The target is a STAS/SEC14 domain-containing protein from Bacteroidota.

Target sequence: MINKIKEFKDNALALEILGAFTETDALLIEQLFEEKLNMGYQHVNILIKVKDMSVIKDMKLKGFLEGELWGIQHFGKIGRCAVVSHSDFMKSIVNIENEVLHLFNSALEEKYFDETELDEALKFIAPNE

Starting minibinder: SRDREEIFREFFPDDDVGAVFKRFVYRVKSLSRNPEGKKKIIRVLEKHGDTPAGRFLLKLLRA

Predicted complex (target, then binder):
């Protein structure tokens, strides 16, 4: 289950994952991303909030594989990515991944934010709003 | 494939915390298919080898 956190007029999306992450959830995120690209933006900024890590423990295999395939096809279209959660392990993963991305001169900029930093994360993906 | 699942369960035994971001890890592996790119990624991950996250990513890349 996913919900929009906020509506944006420009090239940004902010989504919260609530409960099990399914193939339907992955496809909805992809559809929303594609809708922004179809408006003519070169890149889309995205925020994914995981309210509680325990709510995503039932990942479906089809959702995982769909997300992997989509990500390979759209790597160059992601501008800024904010991960909002409460996990030191996830913070470390995101920071290491960002270092790897910079090694390849990727335009993708990924940052981790704690749950208490949601406003900062929203500014990161939509700095002009 | 079996080794990757075992490594993943070792770090997330009761909670699939990393599931949302698994696709980013697999994108990194796609970038590492180039031998020179793979060496650069391994060097970065080895710098973080004293952390659980660094060990997880390195094991996943090498599996």
């Amino acid at each position: 289950m996913i919900n929009k956190i906020k509506e944006f007029k420009d090239n940004a999306l902010a989504l919260e994952i609530l409960g099990a992450f399914t193939e339907t959830d992955a496809l909805l995120i992809e559809q929303l991303f594609e809708e922004k690209l179809n408006m003519g933006y070169q890149h889309v900024n995205i925020l994914i909030k995981v309210k509680d890590m325990s709510v995503i423990k039932d990942m479906k295999l089809k959702g995982f594989l769909e997300g992997e395939l989509w990500g390979i096809q759209h790597f160059g279209k992601i501008g800024r990515c904010a991960v909002v959660s409460h996990s030191d392990f996830m913070k470390s993963i995101v920071n290491i991944e960002n270092e790897v991305l910079h090694l390849f001169n990727s335009a993708l900029e990924e940052k981790y934010f704690d749950e208490t930093e949601l406003d900062e994360a929203l500014k990161f993906i939509a700095p002009n709003e | 494939s079996r080794d990757r699942e075992e490594i993943f369960r070792e770090f997330f035994p009761d909670d699939d915390v990393g599931a949302v971001f698994k696709r980013f890890v697999y994108r990194v592996k796609s970038l590492s298919r180039n031998p020179e790119g793979k060496k650069k990624i391994i060097r970065v991950l080895e710098k973080h080898g004293d952390t659980p996250a660094g060990r997880f990513l390195l094991k996943l890349l090498r599996a």

All structures and binding outcomes here are predictions, with no measured affinities behind them.

Q: Binder Asp16 and Arg27, in helix 2, touch target Lys57 and Phe75 respectively. What do D16G and R27E do?

A: Predicted binding is about the same, so the starting design remains the template, the best design so far. Gly16 only grazes the target, while Glu27 keeps target Phe75 and adds Leu101. Positive charge at 27 seems dispensable.

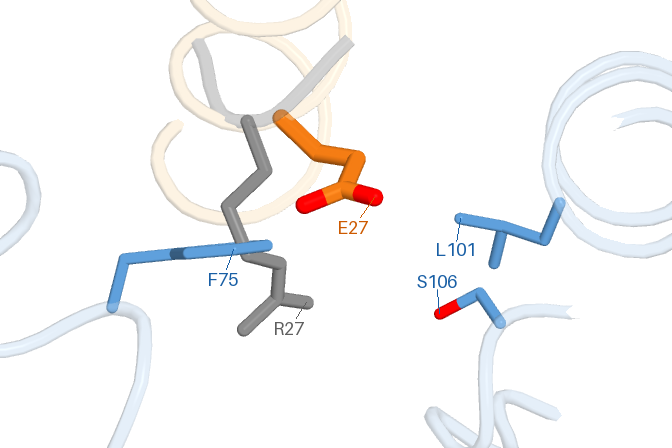
R27E by target Phe75 and Leu101, old binder overlaid on the new pose, with the old side chain gray, the new orange and target residues blue. Throughout, dashed lines are the polar contacts of just the one model drawn; the text follows the consensus of the predictions, so the two can differ.

Q: Binder Phe21 touches target Met90, Arg23 meets target Gly67 and Glu68, and Glu46 has no steady partner. What about F21A, R23S and E46K?

A: An equally strong binder is expected, and the template stays. Ala21 loses its contact, Lys46 makes none, Ser23 hydrogen-bonds to target Glu68, and binder Leu31 reaches target Phe75. Gains may offset losses.

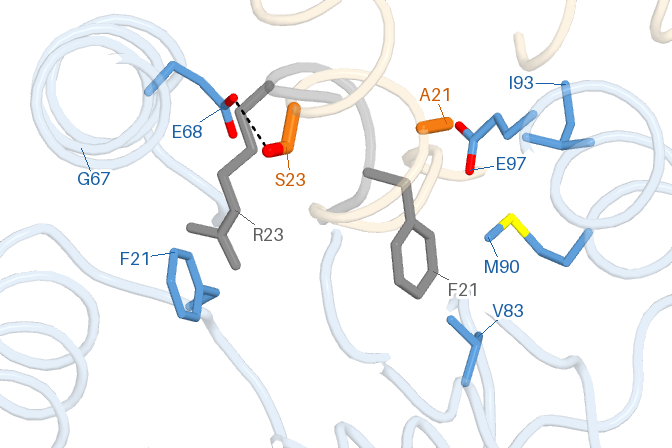
R23S and F21A near target Gly67, Glu68 and Met90.

Q: Binder Asp15 grazes target Lys57, Val20 touches target Ile56, and Ile41, in helix 3, meets target Val100 and Phe104. How do D15W, V20M and I41L fare?

A: The variant is expected to be a weaker binder and is dropped. It cannot be placed reliably on the target; reshaping two hydrophobic contacts may spoil the fit.

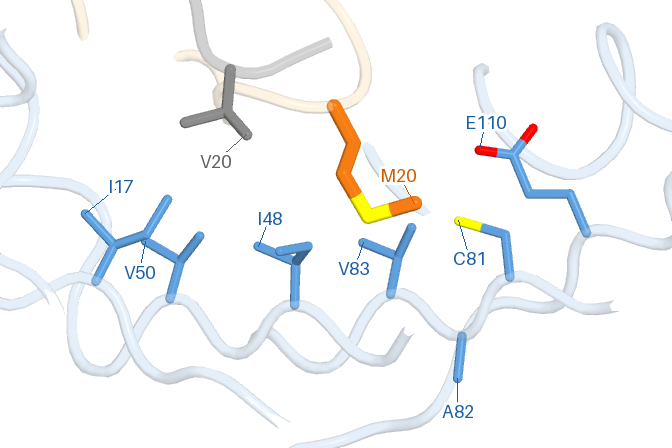
V20M overlaid on the template's pose, near target Ile17, Val50 and Val83.

Q: Binder Arg23 lies against target Gly67 and Glu68, and Lys40 against target Leu103. Loop residue His48 touches target Ile96 and hydrogen-bonds to Glu99. What follows from R23Y, K40L and H48W?

A: Expect a weaker binder, so the template holds. No dependable pose emerges, though tryptophan may be too bulky to reproduce histidine's hydrogen bond.

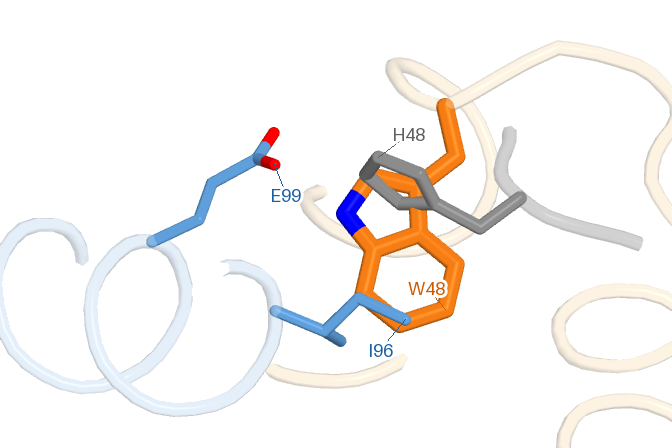
H48W overlaid on the template's pose, beside target Ile96 and Glu99.

Q: Binder Arg23, Phe24 and Ile41 touch target Gly67/Glu68, Glu97 and Val100/Phe104 respectively. What happens with R23K, F24D and I41K?

A: A weaker binder is predicted, with no clear pose, and it is set aside. Asp24 could repel target Glu97, and Lys41 would bring charge onto a nonpolar patch.

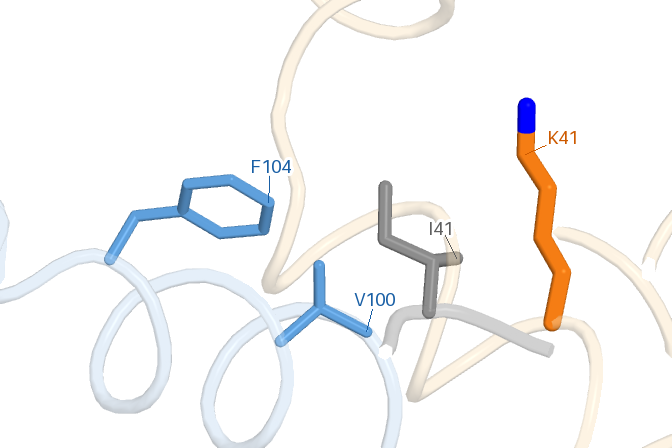
I41K overlaid on the template's pose, beside target Val100 and Phe104.

Q: Binder Asp15 brushes target Lys57, Val25 has no steady contact, and Val44 rests on target Glu99, Val100 and Leu103. What about D15T, V25Y and V44S?

A: This variant is expected to bind more weakly and is not kept. Its placement is uncertain, but small, polar serine plausibly gives up valine's hydrophobic packing.

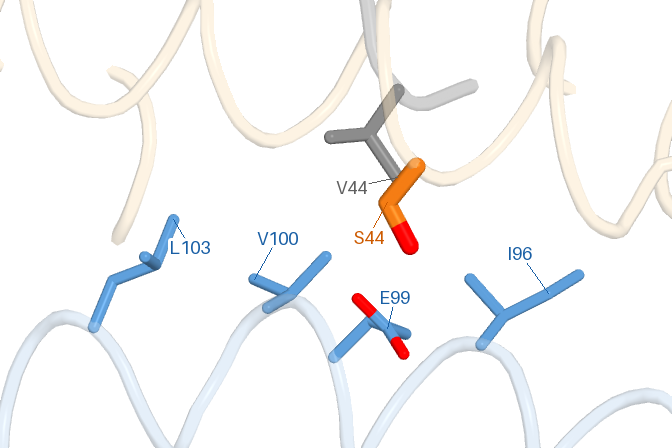
V44S among target Ile96, Glu99, Val100 and Leu103.

Q: Binder Phe21, Arg23 and Arg27 meet target Met90, Gly67/Glu68 and Phe75 respectively. How do F21M, R23H and R27E compare?

A: Predicted strength hardly moves, and the template stays. Met21 touches target Met90 and Ile93, His23 makes only glancing contact, and binder Arg4 gains a salt bridge to target Glu68. Glu27 keeps target Phe75 but nears Glu97 and Glu110, where repulsion may cancel the gains.

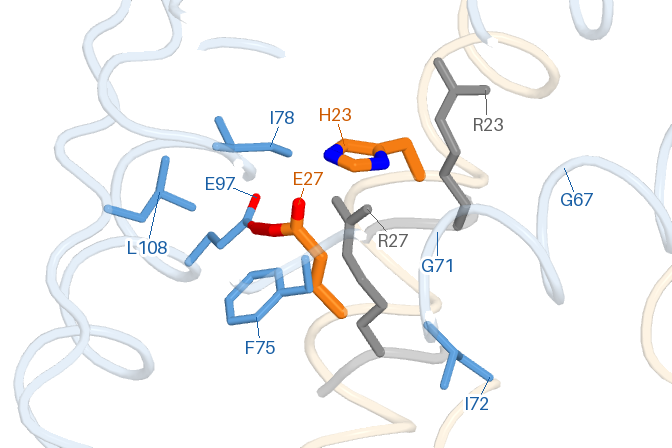
R27E and R23H near target Gly71, Phe75, Ile78 and Glu97.

Q: Binder Gly18 has no steady partner, Leu31 grazes target Phe104, and Leu57, in helix 4, touches target Ile93 and Ile96. What do G18L, L31G and L57I do?

A: They are expected to give a weaker binder and are discarded. With no trustworthy pose, the cause is speculative: Leu18 may crowd the interface, or Gly31 may loosen helix 2.

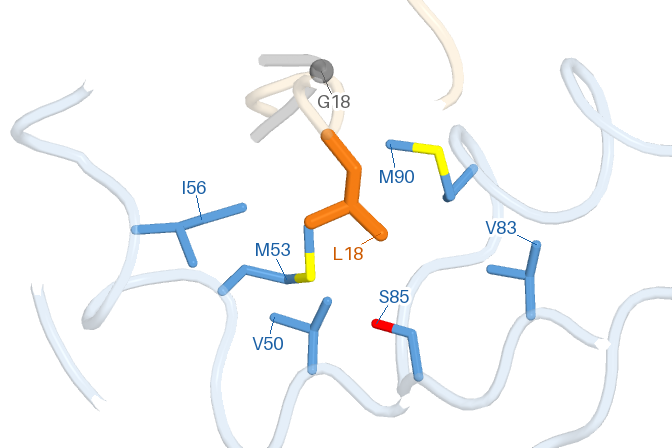
G18L overlaid on the template's pose, near target Met53, Ile56 and Met90.

Q: Binder Phe24 touches target Glu97, while Val28 and Gly54 skim target Val100 and Ile96 respectively. What comes of F24Y, V28L and G54W?

A: The prediction is a weaker binder with no settled position, so the template stands. All three residues grow, perhaps beyond the room available against the target helix.

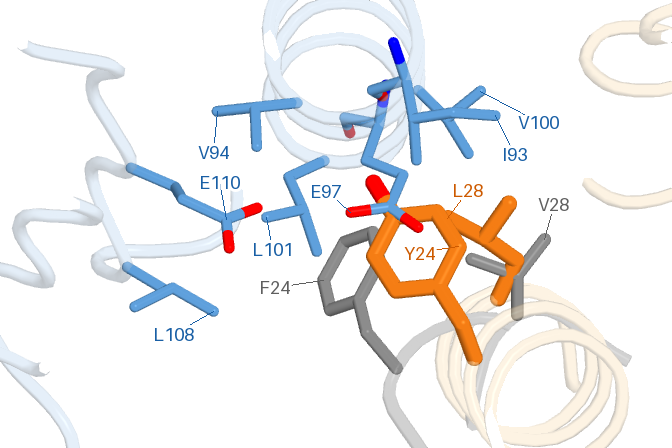
F24Y and V28L overlaid on the template's pose, near target Glu97 and Val100.

Q: Binder Phe11, in helix 1, has no steady contact, and Phe56 lies on target Phe89 and Ile93. What about F11Y and F56R?

A: A comparable binder is expected, leaving the template unchanged. Neither new residue holds a contact, the pose shifts, and binder Phe12 and Val44 lose target Phe89 and Val100 respectively. The contacts do not explain why this costs so little.

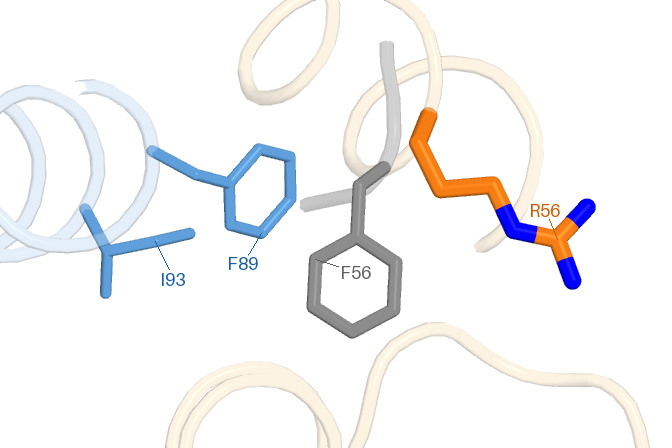
F56R with target Phe89 and Ile93.

Q: Binder Phe12, in a loop, shares target Phe89 with binder Phe56, which also touches target Ile93. How do F12V and F56L fare?

A: Expected binding is again similar, and neither is kept. Both smaller residues lose contact, but binder Arg4 and Phe8 reach target Leu69 and Leu61 respectively, possibly compensating.

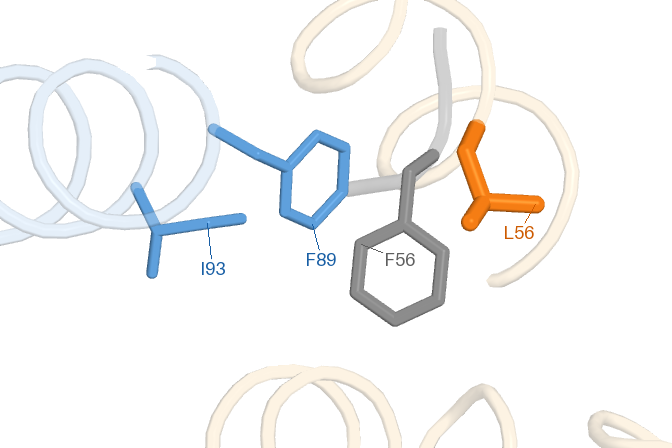
F56L with target Phe89 and Ile93.

Q: Binder Phe21 touches target Met90, Lys29 has no steady partner, and Ala53, in helix 4, meets target Phe89, Ser92 and Ile93. What follows from F21M, K29E and A53V?

A: This is expected to be a far stronger binder, and it becomes the template. In a shifted pose, Val53 keeps alanine's partners and adds target Ile96, which binder Leu45 also reaches. Met21 meets target Phe89, Glu29 stays free, and binder Lys22 and Val44 lose target Phe64 and Val100 respectively. Valine may fill the hydrophobic surface better, though its effect is not isolated.

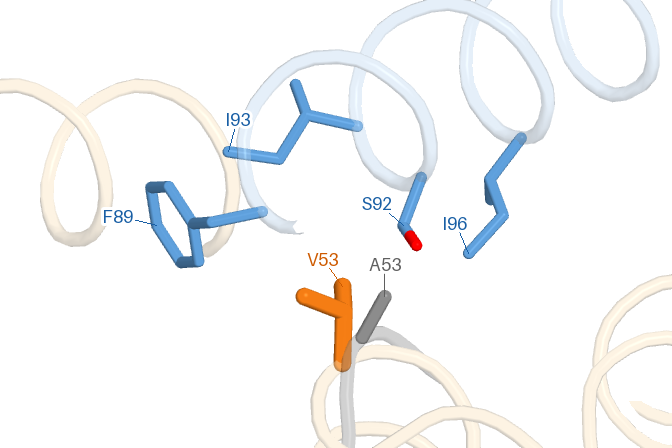
A53V among target Phe89, Ser92, Ile93 and Ile96.

Q: In this template, binder Val17 touches target Phe89, and Val28 has no steady contact. What do V17Q and V28I do?

A: A stronger binder is predicted, and both mutations carry forward. Gln17 keeps target Phe89, and Ile28 reaches target Val100. Binder Asp16 and Val20 gain target Met53 and Phe89 respectively. The added packing may outweigh a lost salt bridge between binder Arg23 and target Glu68.

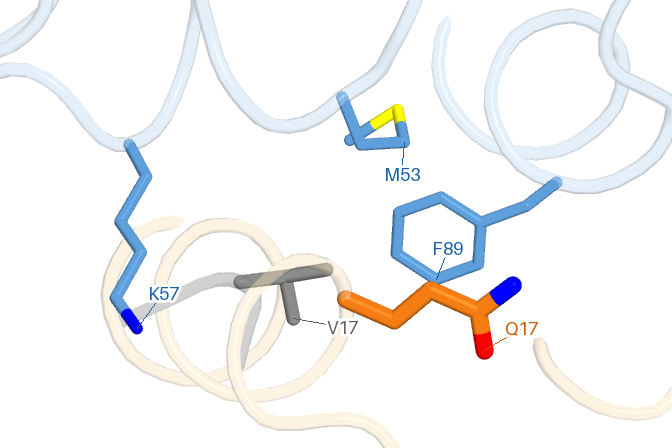
V17Q near target Met53, Lys57 and Phe89.

Q: Binder Arg27 now forms salt bridges with target Glu66 and Glu97, Gly37 grazes target Phe104, and Val44 touches target Glu99 and Leu103. What about R27F, G37T and V44I?

A: Together they are expected to make a stronger binder, the new template. Phe27 covers target Val100 and Leu101, Thr37 takes over target Phe104 from binder Ile41, and Ile44 adds target Val100. Binder His48 also gains target Asn95. Burying this nonpolar patch probably repays the lost salt bridges.

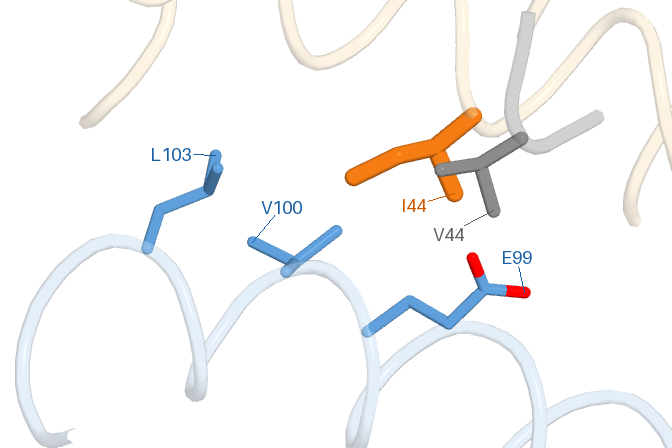
V44I beside target Glu99, Val100 and Leu103.

Q: Binder Asp16 touches target Met53, Ser54 and Lys57; Phe24 meets target Ile93, Ile96 and Glu97; Val53 sits on target Phe89, Ser92, Ile93 and Ile96. How do D16Q, F24N and V53E fare?

A: A far weaker binder is expected, so the template stays. Gln16 hydrogen-bonds to the backbone of target Ser54, and Glu53 to target Ser92. However, Asn24 and Glu53 both lose target Ile96, and binder Phe27 leaves target Val100. New hydrogen bonds apparently cannot replace that hydrophobic packing.

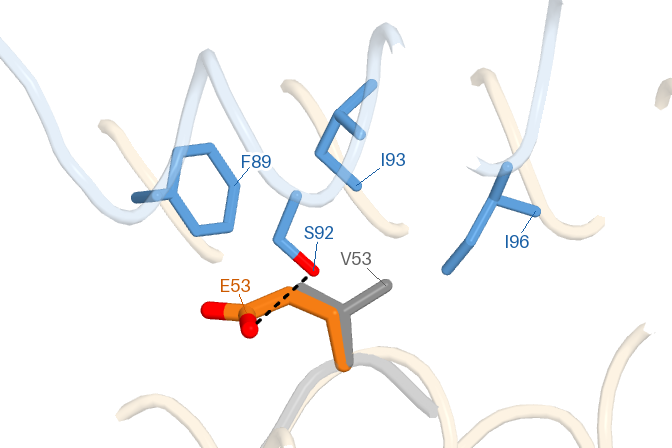
V53E with target Phe89, Ser92, Ile93 and Ile96.

Q: Binder Arg23 touches target Phe64, Ile44 meets target Glu99, Val100 and Leu103, and loop residue Thr51 rests on target Ser92. What comes of R23K, I44Y and T51W?

A: The variant is predicted to be a much weaker binder and is dropped. No reliable pose shows why, but two large aromatics may not fit where compact side chains sit.

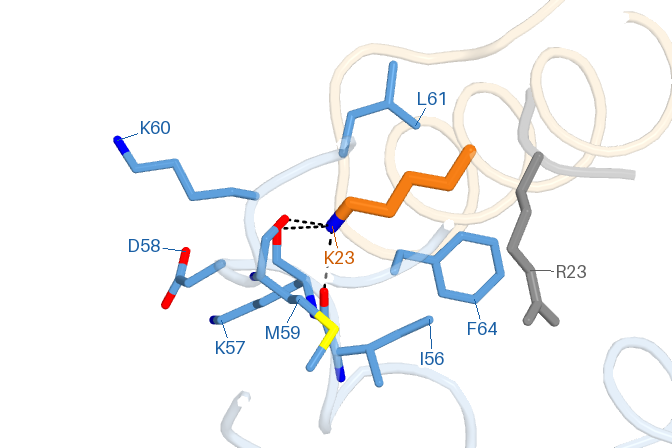
R23K near target Met59, Leu61 and Phe64.

Q: Binder Gln17 touches target Met53 and Phe89, Val20 meets target Ile56 and Phe89, and Pro52 has no steady partner. What do Q17E, V20I and P52T do?

A: Expect a binder of similar strength, so none is kept. Glu17 retains glutamine's partners, Thr52 stays free, and Ile20 adds target Met53 and Met90. Extra contacts alone evidently need not improve the prediction.

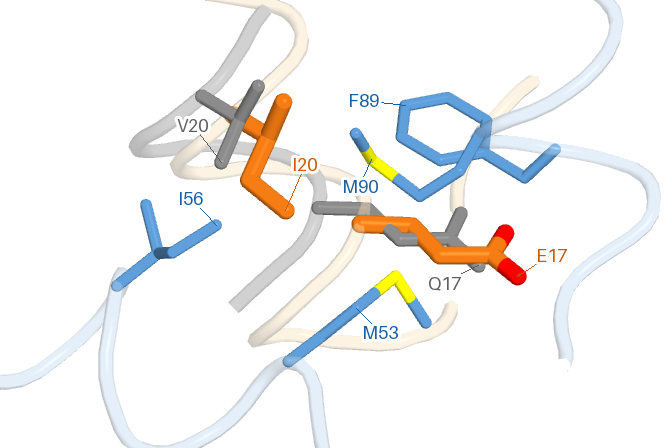
V20I and Q17E near target Met53, Ile56, Phe89 and Met90.

The best design carries V17Q, F21M, R27F, V28I, K29E, G37T, V44I and A53V. It is expected to be a far stronger binder than the start, with a confidently modelled interface.

Final sequence: SRDREEIFREFFPDDDQGAVMKRFVYFIESLSRNPETKKKIIRILEKHGDTPVGRFLLKLLRA

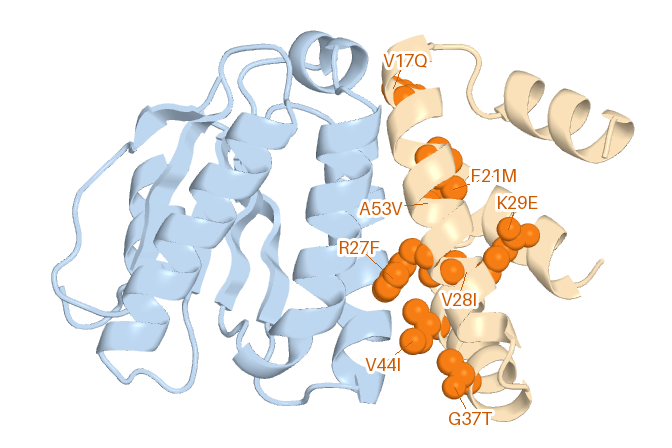
The final complex, target pale blue and binder pale orange, with mutated side chains as orange spheres.

The predictions favor close hydrophobic coverage of the target's helical stretch from Phe89 to Phe104. On the binder, that means compact Val53 and aromatic Phe24 against target Ile93 and Ile96; Phe27, Ile28, Ile41 and Ile44 around target Val100; Val20 and Met21 on target Phe89; and Leu31 and Thr37 on target Phe104. Polar partners suit target Glu99, which takes a hydrogen bond from binder His48 and a salt bridge from binder Lys47.

Because the mutations come in groups, lessons for single positions are inferences. Binder positions 12, 21 and 56 appear tolerant. The predictions favor avoiding polar or charged replacements at 24, 41, 44 and 53, and bulky aromatics at 44, 48, 51 and 54.